The target was a cupin, a member of a protein family built around a small β-barrel, and the sequence used may be just one domain of the full protein. The binding site spanned several strands and their adjoining loops, with exposed arginines, small hydrophobic side chains and an open strand edge.

Target sequence: MPDLMPLVSSHMQAARADEHGRSAELVLRDGVLRQSIIALREGTELAEHNAPHAASLQVLVGRVRVTGEDDPVLTAGELHALTHQRHAVVALEDSVFLLTTVTSQPGEPPQRA

Starting minibinder, 67 residues: SKRKYTVFSVDPEDKEVMAQSGNTMYMFYNAEIDKKGKVKLPSGETFTVDLKKMKKGKEQDVIAEDN

Predicted structure:
């Protein structure tokens, strides 16, 4: 079971060292549920090209702006649903967040007897 | 015009692609990735990745074809 706190630290360090200012890892997948930890250096942007079936963003460290509707600014501990539109996340400072998405592909694990 | 990406990950099972262009990391949902590493994005753009490198976590620079 992943502990997110060490991953926050390691991904933030990787994003700061990265040429493009980002680091990401899929930390949980269960059927249609995906959770990725994403670190962005200040000024770096994550953008959806298209909208997923459902999504949420929880800030773990730092401060981001989520664009697409009313463009809220979110800080550590805040959770925001990414509704039926394309969104972008702009890091207003070095930030790490948990992105949760639900895929449109149904996943059904084999039923075990 | 053709777009250059640095591809971080592809997930054929969940049809998800993460790729950088400029200062923006893009999430592409509902992408198609075949067994040979040919990717078709929901935009219609296509490119090919080396799936062995992707599984090892190696980023790949590609030039997408706009069809």
């Amino acid at each position: 079971m992943p502990d997110l706190m060490p991953l926050v630290s390691s991904h933030m360090q990787a994003a700061r060292a990265d040429e493009h200012g980002r680091s990401a890892e899929l930390v949980l997948r269960d059927g249609v549920l995906r959770q990725s930890i994403i670190a962005l250096r200040e000024g770096t942007e994550l953008a959806e090209h298209n909208a997923p079936h459902a999504a949420s963003l929880q800030v773990l460290v730092g401060r981001v702006r989520v664009t697409g509707e009313d463009d809220p600014v979110l800080t550590a501990g805040e959770l925001h649903a990414l509704t039926h539109q394309r969104h972008a996340v702009v890091a207003l400072e070095d930030s790490v967040f948990l992105l949760t998405t639900v895929t449109s592909q149904p996943g059904e694990p084999p039923q075990r007897a | 015009s053709k777009r250059k990406y640095t591809v971080f990950s592809v997930d054929p099972e969940d049809k998800e692609v993460m790729a950088q262009s400029g200062n923006t990391m893009y999430m592409f949902y509902n992408a198609e990735i075949d067994k040979k590493g040919k990717v078709k994005l929901p935009s219609g753009e296509t490119f090919t990745v080396d799936l062995k490198k992707m599984k090892k976590g190696k980023e790949q620079d590609v030039i997408a074809e706009d069809n």

All structures here, and all verdicts on whether a mutation strengthened, weakened or preserved binding, were computed rather than measured.

In the starting model, the binder's third strand ran along the target's strand edge, with binder M25 and M27 making backbone hydrogen bonds to target E45, A47 and H49. Binder D11, E13, D14 and E16 gathered around target R29 and R34, while binder F8 and E59 met target R22. Each round mutated the best design so far, called the baseline, and was compared with it.

Round 1 introduced T24->N, and the binder's predicted association with the target deteriorated sharply. Binder T24, in the third strand, had rested against target E45 and hydrogen-bonded to it. With asparagine, the complex could not be modelled with confidence. Threonine's branched side chain favors strand geometry, so its loss may have loosened the pairing with the target. The mutation was dropped.

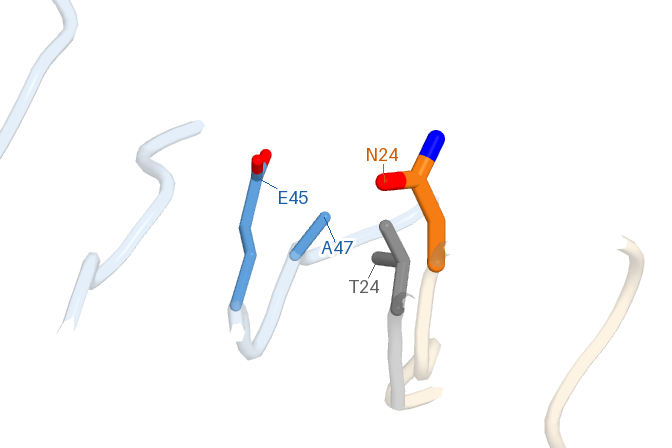
Binder T24->N beside target E45 and A47, with the old side chain in gray, the new one in orange and target residues in blue. These views use one predicted model apiece and draw its polar contacts as dashes; the text follows the consensus of the predictions, so the two can differ.

With T24->Y in round 2, the binder was predicted to hold the target less firmly. No reliable placement emerged, so it was unclear what replaced the threonine's contact with target E45. Tyrosine suits strands and also has a hydroxyl, but carries it much farther from the backbone, which suggests that threonine's compact shape mattered. T24 stayed.

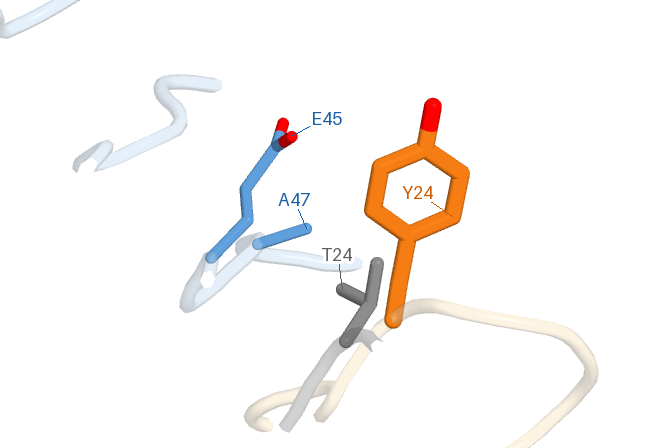
Binder T24->Y with target E45 and A47.

I'd call D61->E, in round 3, neutral for predicted binding. Position 61, in the binder's seventh strand, made no lasting contact with the target as either acid, and the mutation kept its charge. Binder Y29 picked up a contact with target A51 without evident benefit. The starting design remained the baseline.

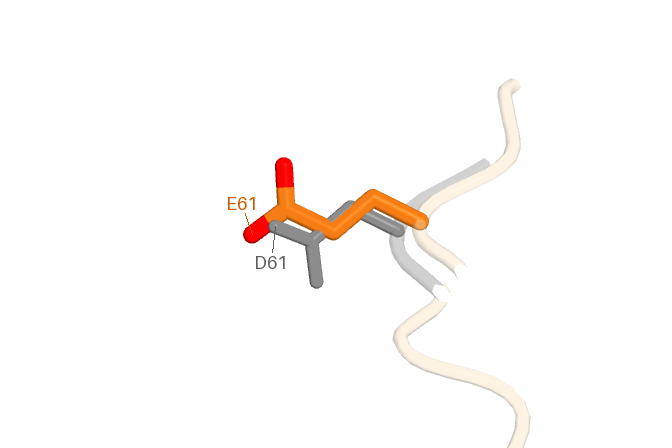
Binder D61->E, with no target residue near enough to be drawn.

In round 4, with Q20->N, the modelled association improved. Binder Q20, in the second strand, had leaned on target H20. Asparagine kept that contact and added a hydrogen bond to target R22. Shortening the side chain by one carbon probably placed the amide where it could accept a bond from the arginine. N20 entered the baseline.

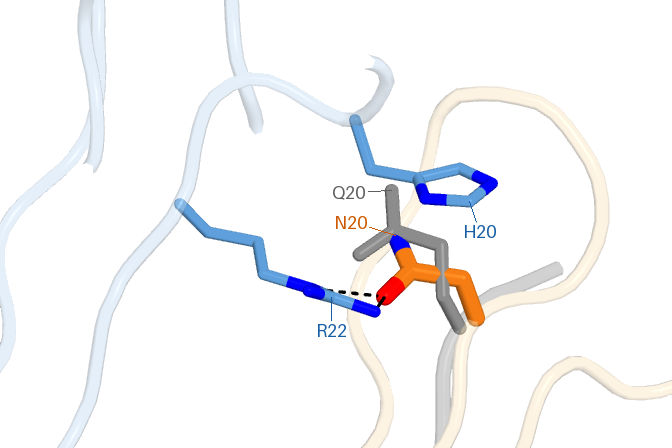
Binder Q20->N with target H20 and R22.

With D11->L/F28->Q in round 5, the binder was expected to hold the target far less firmly. In the first strand, binder D11 had formed salt bridges with target R29 and R34, whereas leucine only grazed target L26. In the third strand, binder Q28 kept the phenylalanine's contact with target H49 and added a hydrogen bond, but binder M27 lost its backbone bond to that histidine. New contacts from binder T6, Y26 and M27 to target H20, H49 and L99, respectively, did not compensate. Either the lost charge or the disturbed strand pairing could have been responsible, and neither mutation was kept.

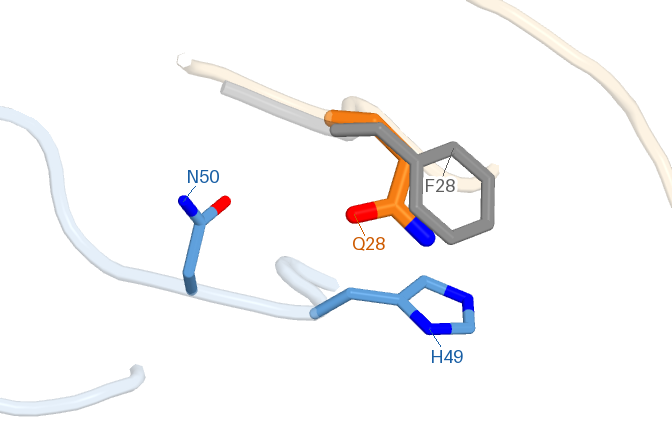
Binder F28->Q with target H49 and N50.

I'd call F8->D, in round 6, a heavy loser for predicted binding. The ring of binder F8, in the first strand, had lain against target R22, and aspartate replaced that packing with a salt bridge. Elsewhere, binder M25 lost a contact that the baseline made with target I38, while binder T24 and P42 regained a hydrogen bond to target E45 and contact with target N50, respectively. An exposed charge pair was apparently a poor substitute for a broad ring against the arginine, and aspartate is also ill suited to strands. The baseline was unchanged.

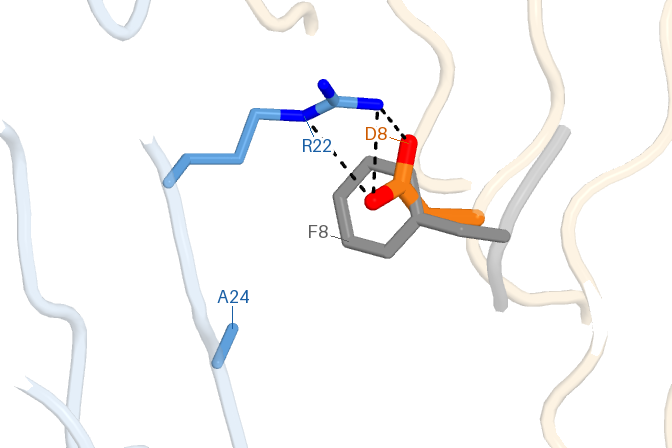
Binder F8->D with target R22 and A24.

Round 7 brought E59->R, and the computed association deteriorated greatly. Binder E59, in a loop, had formed a salt bridge with target R22 while lying near the like-charged target D18. Arginine might have suited D18, but the variant gave no trustworthy model of the complex. A likely reason is that it turned attraction to R22 into repulsion. E59 was retained.

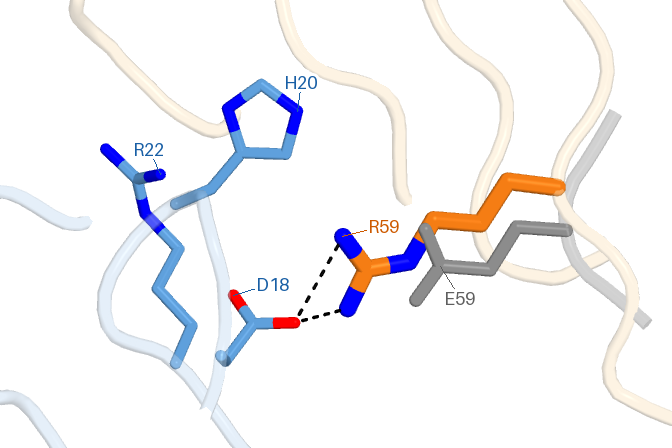
Binder E59->R with target D18, H20 and R22.

With D14->P/N23->H in round 8, the binder's predicted hold on the target was much weaker. Binder loop residue D14 had packed against target R29 and R34 and formed salt bridges with them. Proline touched target R34 and T103 but offered no charge, and neighboring binder E13 lost its own salt bridge to R29. Binder position 23, in another loop, only skimmed target T44 and E45, with histidine also brushing target H20. The disrupted acidic loop seems the likelier cause, though the mutations were not separated. Both were discarded.

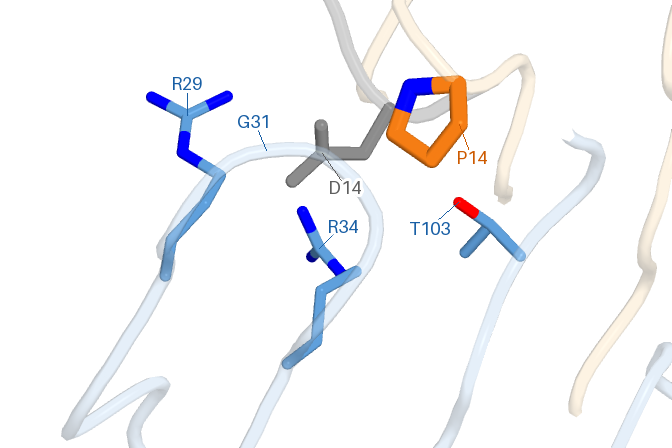
Binder D14->P with target R29, G31, R34 and T103.

I'd count F8->V/D11->S, in round 9, as a loser for modelled binding. Both first-strand side chains became smaller. Binder V8 scarcely reached target R22, where the ring had packed, and binder S11 lay at the fringe of target R29 and R34 without the aspartate's salt bridges. Binder M25 also lost touch with target I38. Binder T24 gained contacts with target E45 and A47, and binder P42 with target H49, but these apparently fell short. The cost could not be assigned to either mutation, and the baseline stood.

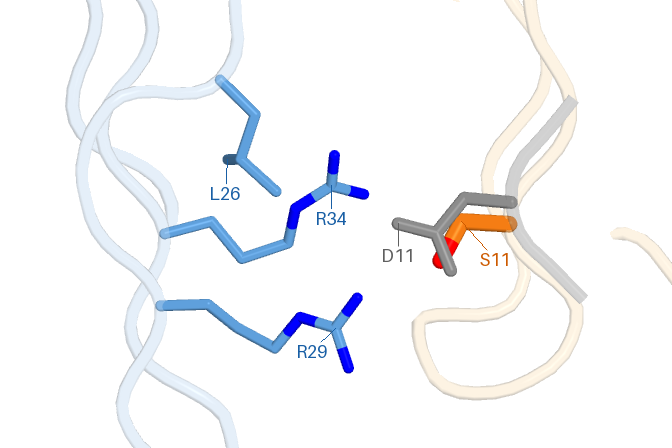
Binder D11->S with target L26, R29 and R34.

In round 10, with E16->D, the predicted association weakened. Binder E16, in the second strand, had lain along target R34 and formed a salt bridge with it. Aspartate made no persistent contact, and binder D11 lost its bridge to R34 as well. Since the charge was the same, glutamate's extra reach was probably what counted. E16 stayed.

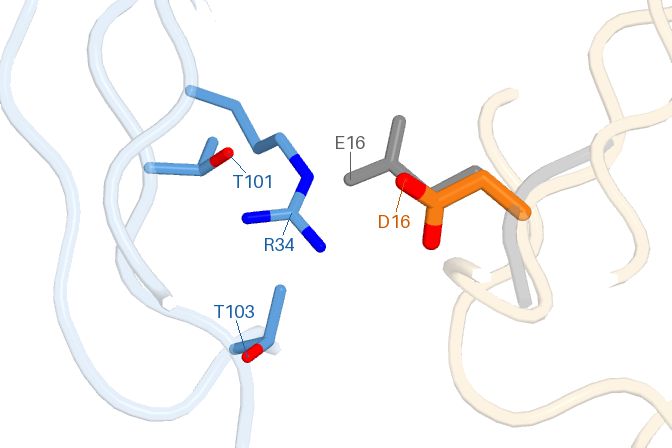
Binder E16->D with target R34, T101 and T103.

With M25->L in round 11, the binder was predicted to hold the target more firmly. This third-strand position kept its backbone bonds to target E45 and A47 and its packing against target R22 and L46, although leucine no longer reached target I38. Around it, binder F8 gained contact with target A24, binder T24 hydrogen-bonded to target E45, and binder P42 met target H49. The shorter, less flexible leucine may have let the surrounding interface settle closer. L25 joined N20 in the baseline.

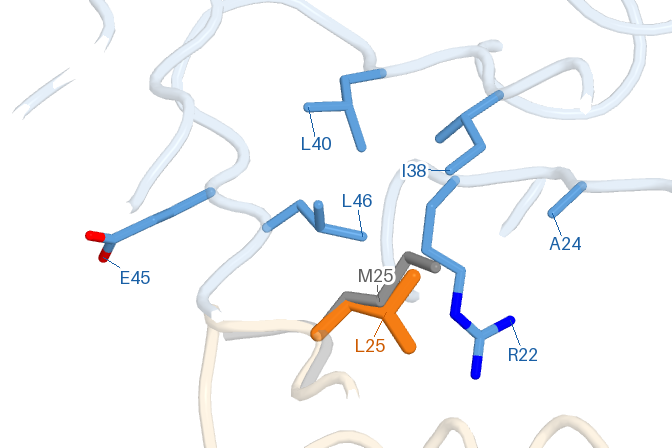
Binder M25->L with target R22, A24, I38, E45 and L46.

I'd call F8->I/L25->M, in round 12, a loser for computed binding. Binder F8 had covered target R22, S23 and A24, while isoleucine reached only R22. Methionine at binder position 25 recovered the contact with target I38, and binder T6 came away from target H20. Undoing the previous round's gain could alone explain the result, so the cost of losing the ring was uncertain. Neither mutation was carried forward.

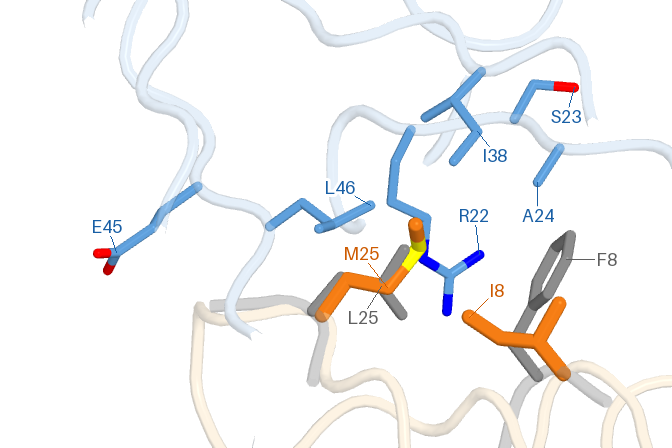
Binder F8->I/L25->M with target R22, S23, A24, I38 and L46.

Round 13 introduced F8->Y, and the modelled association deteriorated severely. Phenylalanine had fitted against target R22, S23 and A24, but the tyrosine variant could not be placed reliably. An added hydroxyl needs room and a hydrogen-bonding partner, and may have lacked them in this design, though there were no contacts to confirm that. The baseline kept F8.

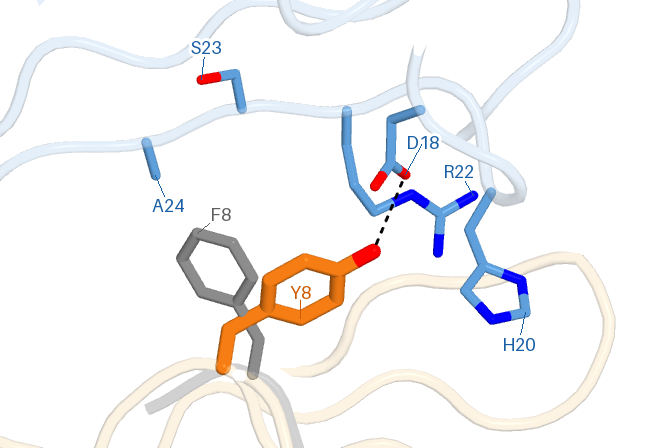
Binder F8->Y with target D18, H20, R22, S23 and A24.

With F8->D/D14->S in round 14, the binder was expected to grip the target far less firmly. The pair removed the ring lying on target R22, S23 and A24 and the loop charge paired with target R29 and R34, and no dependable arrangement emerged. F8->D had already been very costly in an earlier baseline, so the serine's share was unknown. Both were dropped.

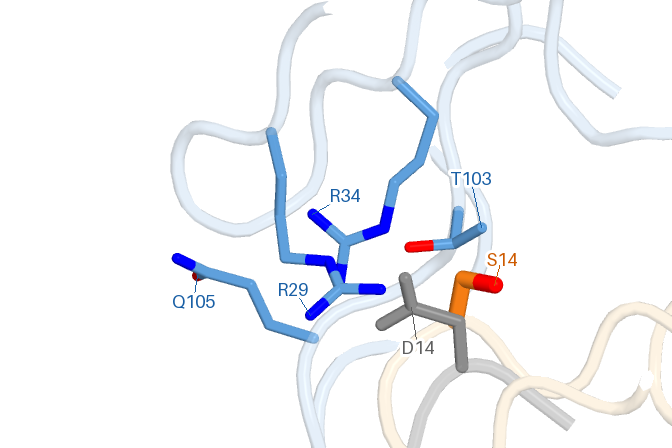
Binder D14->S with target R29, R34, T103 and Q105.

I'd rate D14->Y, in round 15, a loser for predicted binding. Tyrosine in this binder loop still lay against target R29 and R34 and added a hydrogen bond to the backbone of target G31, but the salt bridges were gone. This single mutation suggests that negative charge was worth more here than a ring and a new hydrogen bond. D14 was retained.

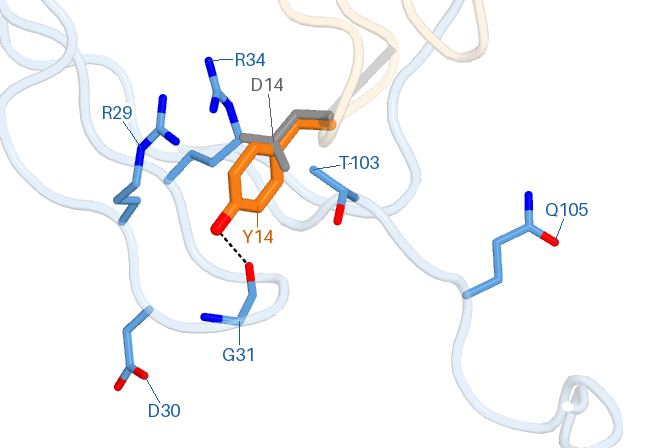
Binder D14->Y with target R29, G31, R34 and T103.

In round 16, with F8->Y/S9->K, the predicted association improved. Binder Y8 packed against target R22 and A24, no longer against S23, and hydrogen-bonded to the A24 backbone. Next to it in the first strand, binder S9 had made no stable contact, whereas K9 touched target A24 and also bonded to its backbone. Binder E16 regained packing against target R34. Tyrosine alone had fared badly in this same baseline, so lysine may have shifted the strand enough to accommodate the hydroxyl. Lysine was never tried alone, leaving open whether tyrosine added anything. Both mutations were kept.

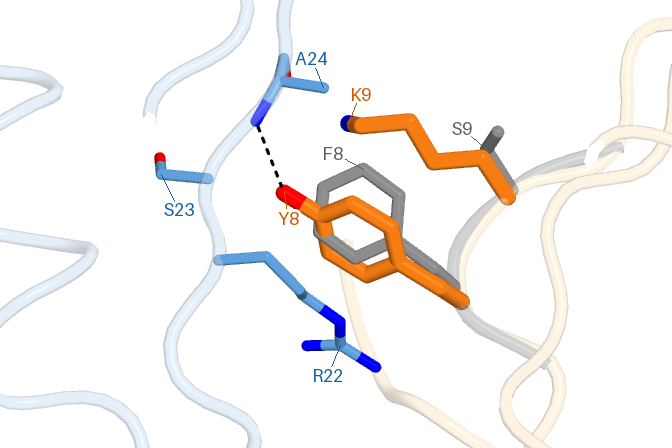
Binder F8->Y/S9->K with target R22, S23 and A24.

The best design overall carried F8->Y/S9->K/Q20->N/M25->L. It was predicted to bind far better than the starting design, and its interface was modelled with confidence.

Final sequence: SKRKYTVYKVDPEDKEVMANSGNTLYMFYNAEIDKKGKVKLPSGETFTVDLKKMKKGKEQDVIAEDN

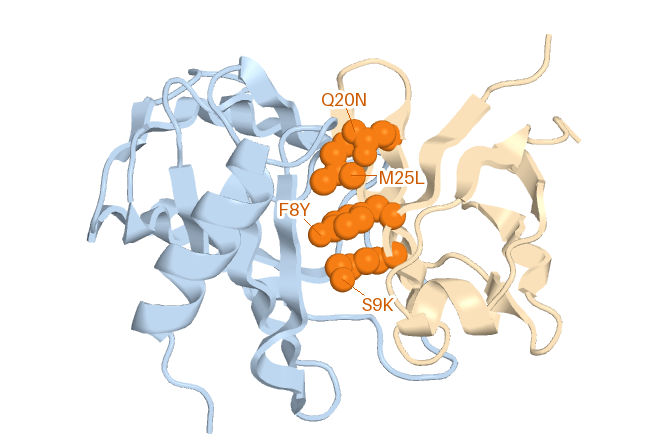
The whole final complex, with the target in pale blue, the binder in pale orange and side chains that differ from the start as orange spheres.

The predictions favored a binder that paired a strand with the backbone of target E45, A47 and H49. On that binder strand, threonine did better than asparagine or tyrosine at 24, and leucine better than methionine at 25. Binder Y26, M27, F28 and Y29 extended the contact toward target N50 and P52, although none was mutated alone. Facing target R29 and R34, the models preferred the acidic cluster of binder D11, E13, D14 and E16, with the clearest evidence for charge at 14 and glutamate's length at 16.

Around target R22 and A24, the predictions favored a short amide at binder position 20, an acid at 59 and an aromatic ring at 8, with tyrosine succeeding only alongside K9. They argued against stripping charge from the acidic cluster, shortening binder E16, putting a positive charge at 59, or trading the ring at 8 for a small side chain, even one that made a salt bridge.